# Tuning a minibinder against the toxin RelE

The starting design was a helical minibinder of 71 residues, modelled with its first helix lying across the addiction module toxin RelE from Candidatus Synechococcus spongiarum. Every structure and binding effect described here was predicted by computer, not measured.

Target sequence: MATGRRLEHSGEFERALQSFAKKDRRLREQVGKVLELRLQQGPGNDPKLQRVEGCPVFKTRIPAQGRGKRGGARVIYYCDHERLLPLFIYIKSKKENTNREDIGQIRNALQAAGLWPE

Starting binder: MSVEINLFLLRLAASDGDLDEILSILERAKEEGNAEENKRFLRRGIERYEKSGSPKLAEEIKEIFRELYDQ

Here is the predicted structure of the unmutated complex.
Amino acid sequence: MATGRRLEHSGEFERALQSFAKKDRRLREQVGKVLELRLQQGPGNDPKLQRVEGCPVFKTRIPAQGRGKRGGARVIYYCDHERLLPLFIYIKSKKENTNREDIGQIRNALQAAGLWPE
Amino acid sequence: MSVEINLFLLRLAASDGDLDEILSILERAKEEGNAEENKRFLRRGIERYEKSGSPKLAEEIKEIFRELYDQ
Repeated sequence: MATGRRLEHSGEFERALQSFAKKDRRLREQVGKVLELRLQQGPGNDPKLQRVEGCPVFKTRIPAQGRGKRGGARVIYYCDHERLLPLFIYIKSKKENTNREDIGQIRNALQAAGLWPE
Repeated sequence: MSVEINLFLLRLAASDGDLDEILSILERAKEEGNAEENKRFLRRGIERYEKSGSPKLAEEIKEIFRELYDQ
């Protein structure tokens, strides 16, 4: 049997997810479904993030369950052969792209996991 | 769903006190093809949550788990 990736934890990602989940009861489940796919299949065609020193960091879309205007969450995650590490989550309608502060947070999470190159 | 994702979801739902989501996770995990693995690791996860979370919520989760898995 092939060895699969392991899901690793980021406190900052989880705190952000729990904050957004207070207003979206299905968000945790939807995130879980997408993370399961990435554990099984890897990043696929998800866009790779720039400015992260070549780390295999990607962005994926989480479907919204809301009503009214279209919107959804985005998850930034590190993924290689050995692990999947969710790093950051944001709501697209509130943020179009990652900014300098977001990249700093991503770098800090990678450093804490021992994945940021010196 | 893999055991890792079920544990992740259970831990987060528990920290938010969402009993409906906890029940849904435990019910679904029982019906999955890896149900015996789920049972083993979810029990351990619930025990860990008891130490770091609300004792009252942990007792509710244990009761749900027992009703679903220990019949």

The binder's N-terminus sat by target Lys33 and Glu36. Along its first helix, Ile5, Phe8, Leu9 and Leu12 faced the toxin, and Arg11 reached target His9 and Glu14. Farther on, binder Asp16, Asp18 and Glu21 gathered around target Arg28.

A script chose the mutations, all in the binder. Each candidate was built from and compared with the parent sequence, meaning the best design up to that point.

## 1. A13Q

Binder Ala13, in the first helix, only grazed target Arg28. With glutamine there, the candidate scored far below the parent sequence. No reliable complex emerged, but the position may have had too little room for a longer side chain.

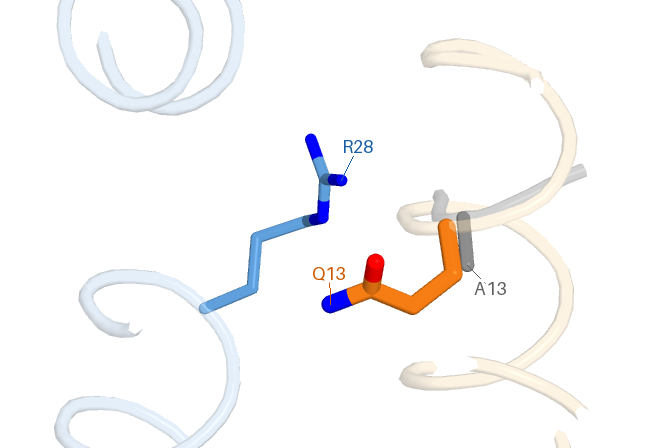
A13Q overlaid on the parent pose near target Arg28, with the old side chain gray, the new one orange and target residues blue. Throughout, dashed lines are the polar contacts of just the one model drawn; only those that persist from model to model count as bonds in the text.

## 2. E4Y+D16K

Binder Glu4 lay against target Arg6 and Leu7 and hydrogen-bonded to the Leu7 backbone, while Asp16 formed salt bridges with target Lys22 and Arg28. Predicted affinity fell steeply, and the binder's placement became uncertain. Lysine could have been repelled by those basic residues, or tyrosine could have fitted poorly, but the effects were not separated.

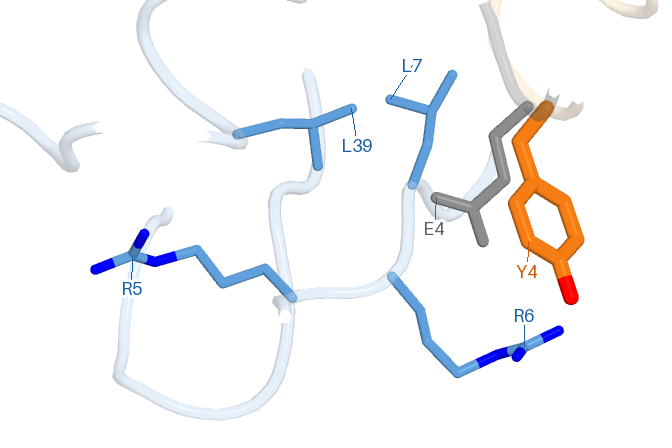
E4Y overlaid on the parent pose beside target Arg5, Arg6 and Leu7.

## 3. E4D+F8K

This pair shortened Glu4, the backbone partner of target Leu7, and replaced Phe8, whose ring rested on target Leu7, Glu14 and Leu35. The result was a large predicted loss, with no dependable pose. Aspartate may have fallen short of the backbone, and a charged lysine was probably a poor match for the leucines.

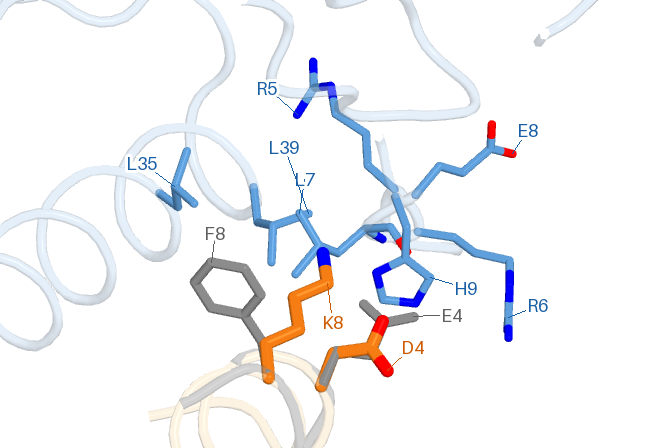
E4D and F8K superimposed on the parent pose, with target Arg6, Leu7 and Leu35.

## 4. S2D+I5Y

Ser2, in the binder's N-terminal loop, hydrogen-bonded to target Glu36, and Ile5 nestled among target Gly32, Leu35, Glu36 and Leu39. The candidate scored far below the parent sequence and could not be placed reliably. Repulsion between aspartate and Glu36 was one plausible cause, and crowding by tyrosine was another.

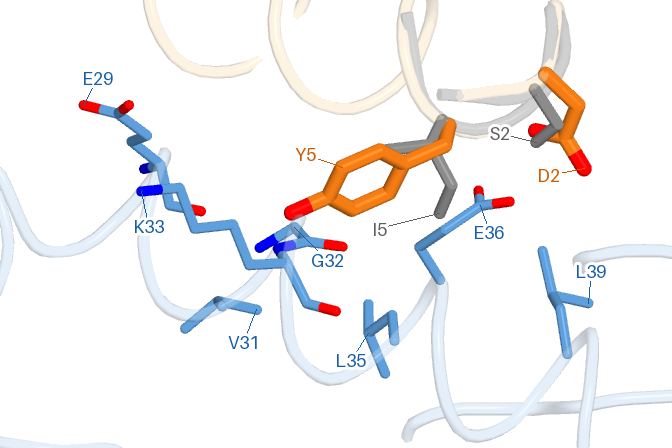
S2D and I5Y on the parent pose, near target Gly32, Leu35, Glu36 and Leu39.

## 5. I5T

Here Ile5 changed alone, in its seat between target Gly32, Leu35, Glu36 and Leu39. Threonine brought a large predicted loss and left the binding mode unresolved. It kept isoleucine's branching but was smaller and more polar, suggesting that this spot needed more nonpolar surface.

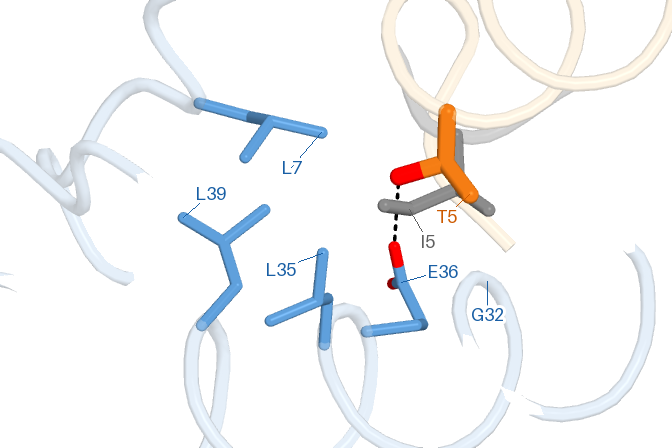
I5T among target Leu7, Gly32, Leu35, Glu36 and Leu39.

## 6. L12Q

Binder Leu12 leaned on target Glu14, Gln18 and Arg28, and its backbone hydrogen-bonded to Gln18. Predicted affinity fell sharply with glutamine, and no trustworthy contacts could be read. Those target residues have polar tips but hydrocarbon stems, which leucine probably covered better.

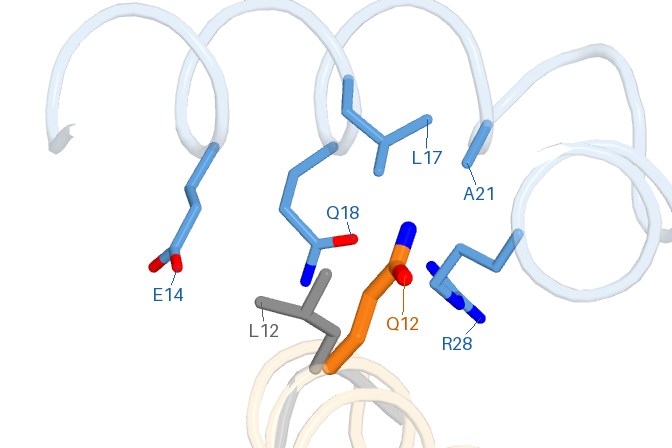
L12Q overlaid on the parent pose by target Glu14, Leu17, Gln18 and Arg28.

## 7. L12N+A13Q

Both mutations lay near target Arg28, which Leu12 had pressed against and Ala13 had just brushed. The pair scored far below the parent sequence, without a settled pose. A13Q had already caused a large loss alone, so the cost of the short, polar asparagine could not be judged.

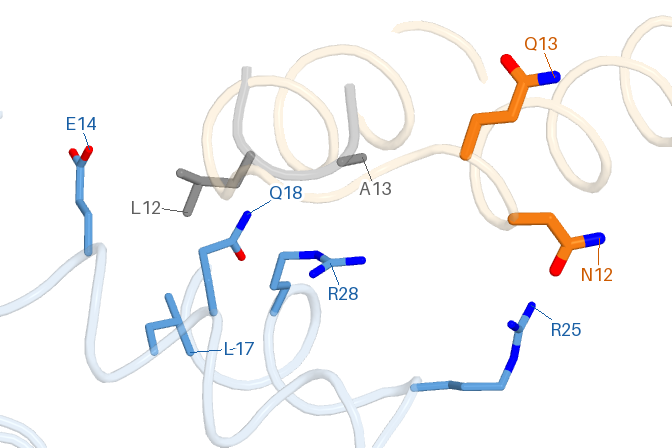
L12N and A13Q on the parent pose, with target Glu14, Gln18 and Arg28.

## 8. I5F

Phenylalanine replaced Ile5 against the target helix carrying Gly32, Leu35 and Leu39. A large predicted loss followed, and the complex was poorly defined. Hydrophobicity alone apparently did not suffice. Together with the threonine and tyrosine candidates, this suggested a site that suited isoleucine's size and shape as well.

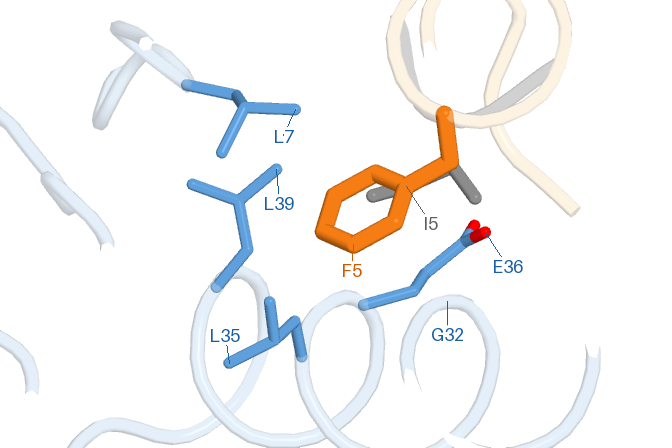
I5F facing target Gly32, Leu35, Glu36 and Leu39.

## 9. L9Q+L12V

Binder Leu9 contacted target Arg28 and Gly32, while Leu12, a turn along the helix, met Glu14, Gln18 and Arg28. Predicted affinity fell a long way, with no credible arrangement to inspect. Either mutation could have thinned the nonpolar face, glutamine by adding polarity and valine by shortening the reach.

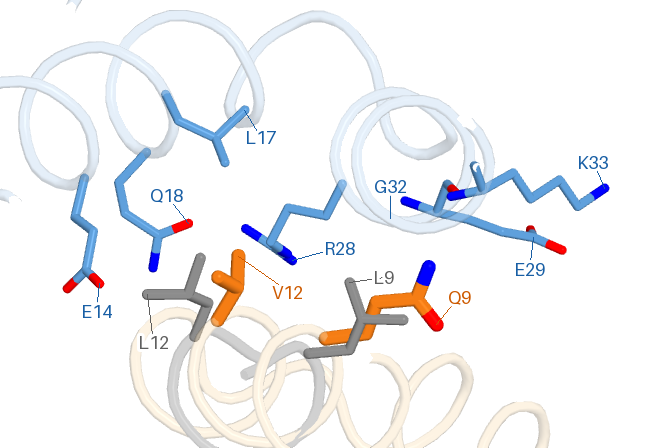
L9Q and L12V superimposed on the parent pose near target Glu14, Gln18, Arg28 and Gly32.

## 10. E4Q

This mutation turned Glu4, which lay along target Arg6 and bonded to the Leu7 backbone, into its neutral amide. The candidate scored above the parent sequence and took its place. Gln4 kept those contacts and also hydrogen-bonded to the backbone of target Arg5. An amide can both donate and accept hydrogen bonds, which likely suited exposed backbone better than a carboxylate did, even beside arginines.

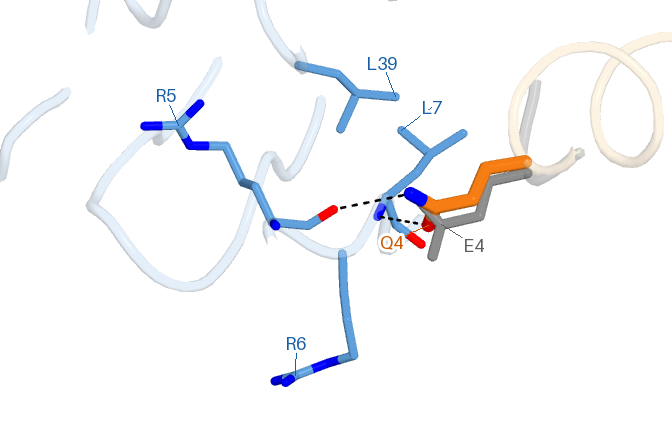
E4Q alongside target Arg5, Arg6, Leu7 and Leu39.

## 11. F8L+R28S

In the new parent sequence, Phe8 rested on target Leu7 and Leu35. The binder's own Arg28, in its second helix, made only glancing contact with target Glu29. Changing both gave a large predicted loss and an uncertain pose. Leucine may have underfilled the ring's space, although a contribution from R28S could not be excluded.

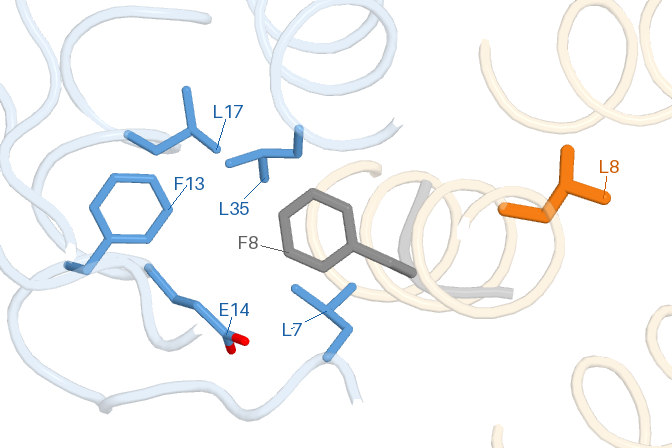
F8L overlaid on the parent pose among target Leu7, Phe13, Leu17 and Leu35.

## 12. D16A+E21D

Binder Asp16 paired with target Lys22 and Arg28, and Glu21, in the second helix, also paired with that arginine. The candidate scored about level with the parent sequence and was not kept. Ala16 only skimmed target Gln18 and Arg28, Asp21 preserved the salt bridge, and binder Arg11 gained packing against target His9. The Asp16 salt bridges thus seemed dispensable, perhaps because other acids served the same area.

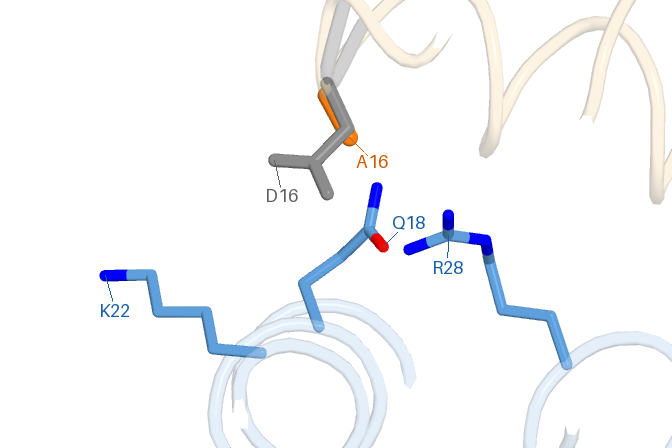
D16A near target Gln18, Lys22 and Arg28.

## 13. D16A+E27K

Asp16, the partner of target Lys22 and Arg28, again became alanine, now with a charge reversal at Glu27, a second-helix residue without persistent target contact. Predicted affinity rose, and both mutations joined E4Q in the parent sequence.

Ala16 lightly touched target Gln18 and Arg28, and Lys27 found no steady partner, so the contacts did not explain the gain. Alanine might have stabilized the helix or eased crowding among acids, and lysine might have altered the overall charge balance. Neither was tested alone.

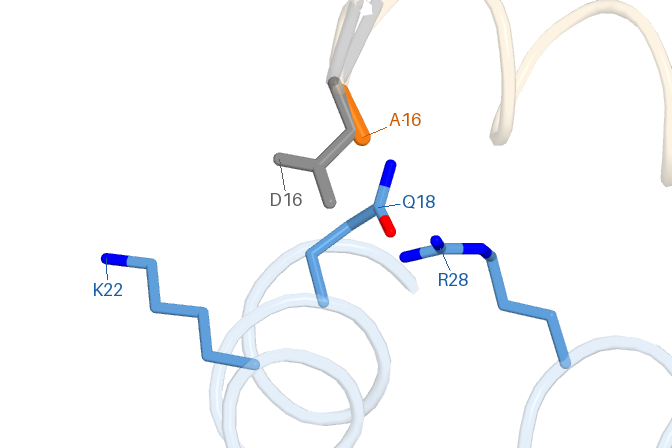
D16A with target Gln18, Lys22 and Arg28 around it.

## 14. S2N+F8L

Binder Ser2 held target Glu36 through both backbone and side chain, while Phe8 covered target Leu7 and Leu35. This candidate scored below the parent sequence.

Asn2 kept the backbone hydrogen bond but traded the side-chain bond for packing against target Glu36 and Leu39, and binder Met1 also met Glu36. Leu8 reached target Leu7 but no longer Leu35. Either missing interaction could have accounted for the loss.

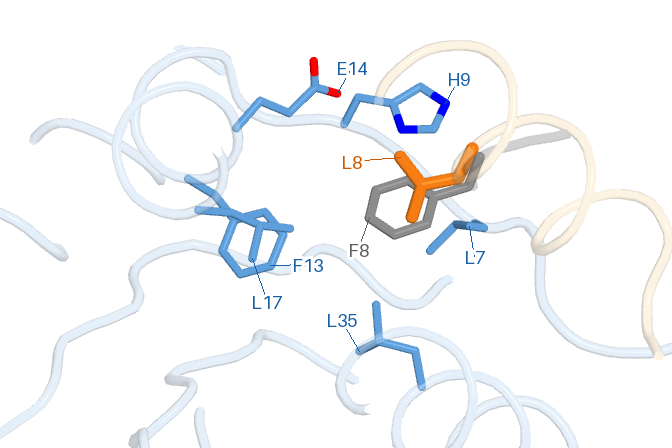
F8L beside target Leu7, Phe13, Leu17 and Leu35.

## 15. E21H+P55A

Binder Glu21 formed a salt bridge with target Arg28, whereas Pro55, in the fourth helix, had no lasting target contact. The predicted loss was large.

His21 packed against target Arg28 and hydrogen-bonded to it and to Glu29, while Ala55 remained unengaged. Binder Phe8 gained contact with target Glu14, and binder Arg28 formed a salt bridge with target Glu29. These additions may not have repaid the lost charge at position 21, though P55A could also have affected the fold.

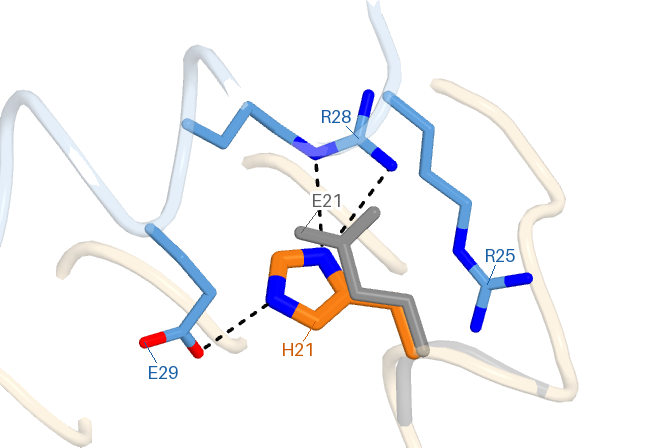
E21H next to target Arg25, Arg28 and Glu29.

## 16. F8I+D18S

Phe8 spanned target Leu7 and Leu35, and Asp18, in the loop after the binder's first helix, formed salt bridges with target Arg25 and Arg28. Predicted affinity fell heavily, leaving no reliable pose. Isoleucine lacked the ring's reach and serine lacked the charge, so either or both could have been responsible.

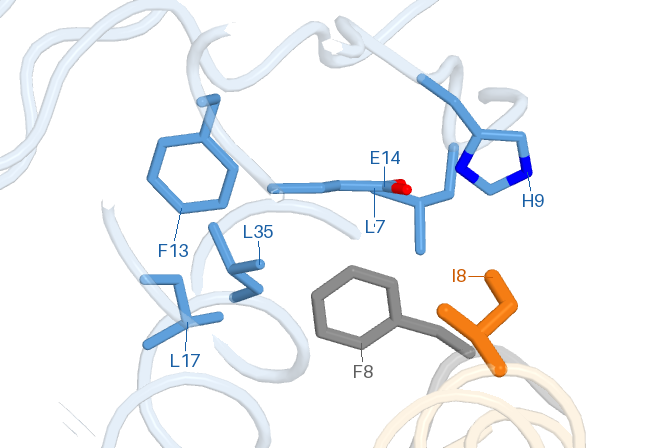
F8I on the parent pose, surrounded by target Leu7, Phe13, Leu17 and Leu35.

## 17. E21Y

Tyrosine replaced binder Glu21, a salt-bridge partner of target Arg28. The candidate scored far below the parent sequence, and its position on the target was unclear. Since the aspartate candidate had held level while those with histidine and tyrosine fell, negative charge probably mattered here, although ring bulk may also have hurt.

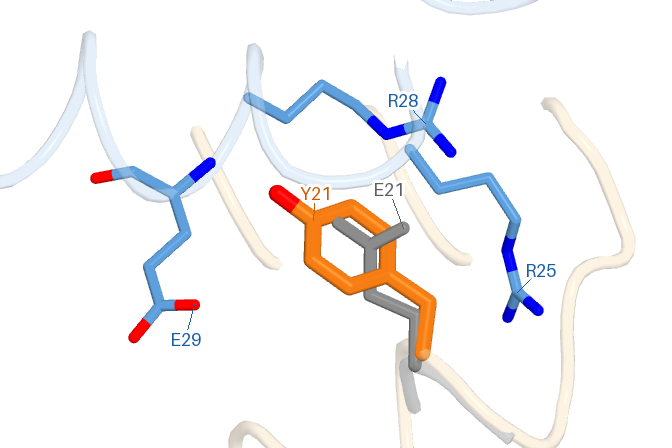
E21Y overlaid on the parent pose by target Arg25, Arg28 and Glu29.

## The final design and what the target favored

The best design was candidate 13, carrying E4Q+D16A+E27K. It scored far above the starting design, and its interface was predicted with confidence.

Final binder: MSVQINLFLLRLAASAGDLDEILSILKRAKEEGNAEENKRFLRRGIERYEKSGSPKLAEEIKEIFRELYDQ

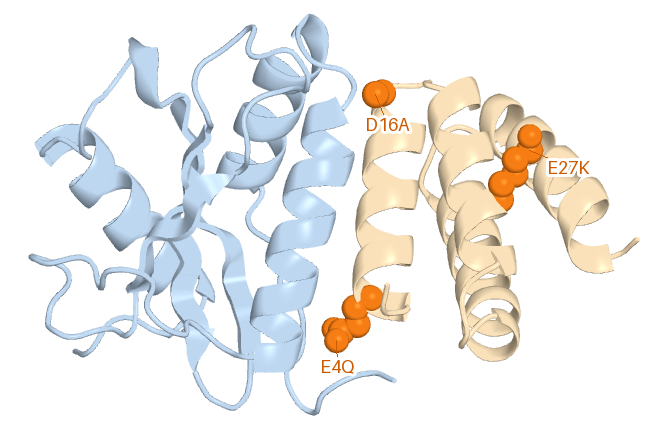
The final complex, with the target pale blue, the binder pale orange and the side chains changed by E4Q+D16A+E27K as orange spheres.

The predictions favored a closely fitted nonpolar face on the binder's first helix: isoleucine at 5 against target Gly32, Leu35 and Leu39, phenylalanine at 8 over target Leu7 and Leu35, and leucines at 9 and 12 against target Arg28. Single mutations supported keeping Ile5, Leu12 and the small Ala13. The case for Phe8 and Leu9 rested on paired mutations.

Around that face, they favored an amide at position 4 for the backbone of target Arg5 and Leu7, and an acid at 21 for target Arg28. The best design also kept Ser2 by target Glu36 and Asp18 by target Arg25 and Arg28, neither of which was changed alone, and the untested Arg11 by target His9 and Glu14. Position 16 did not need an acid.

The changes to avoid, by these predictions, were polar residues in the nonpolar face, aromatic rings at 5 or 21, a longer side chain at 13 and, less certainly, a smaller one at 8.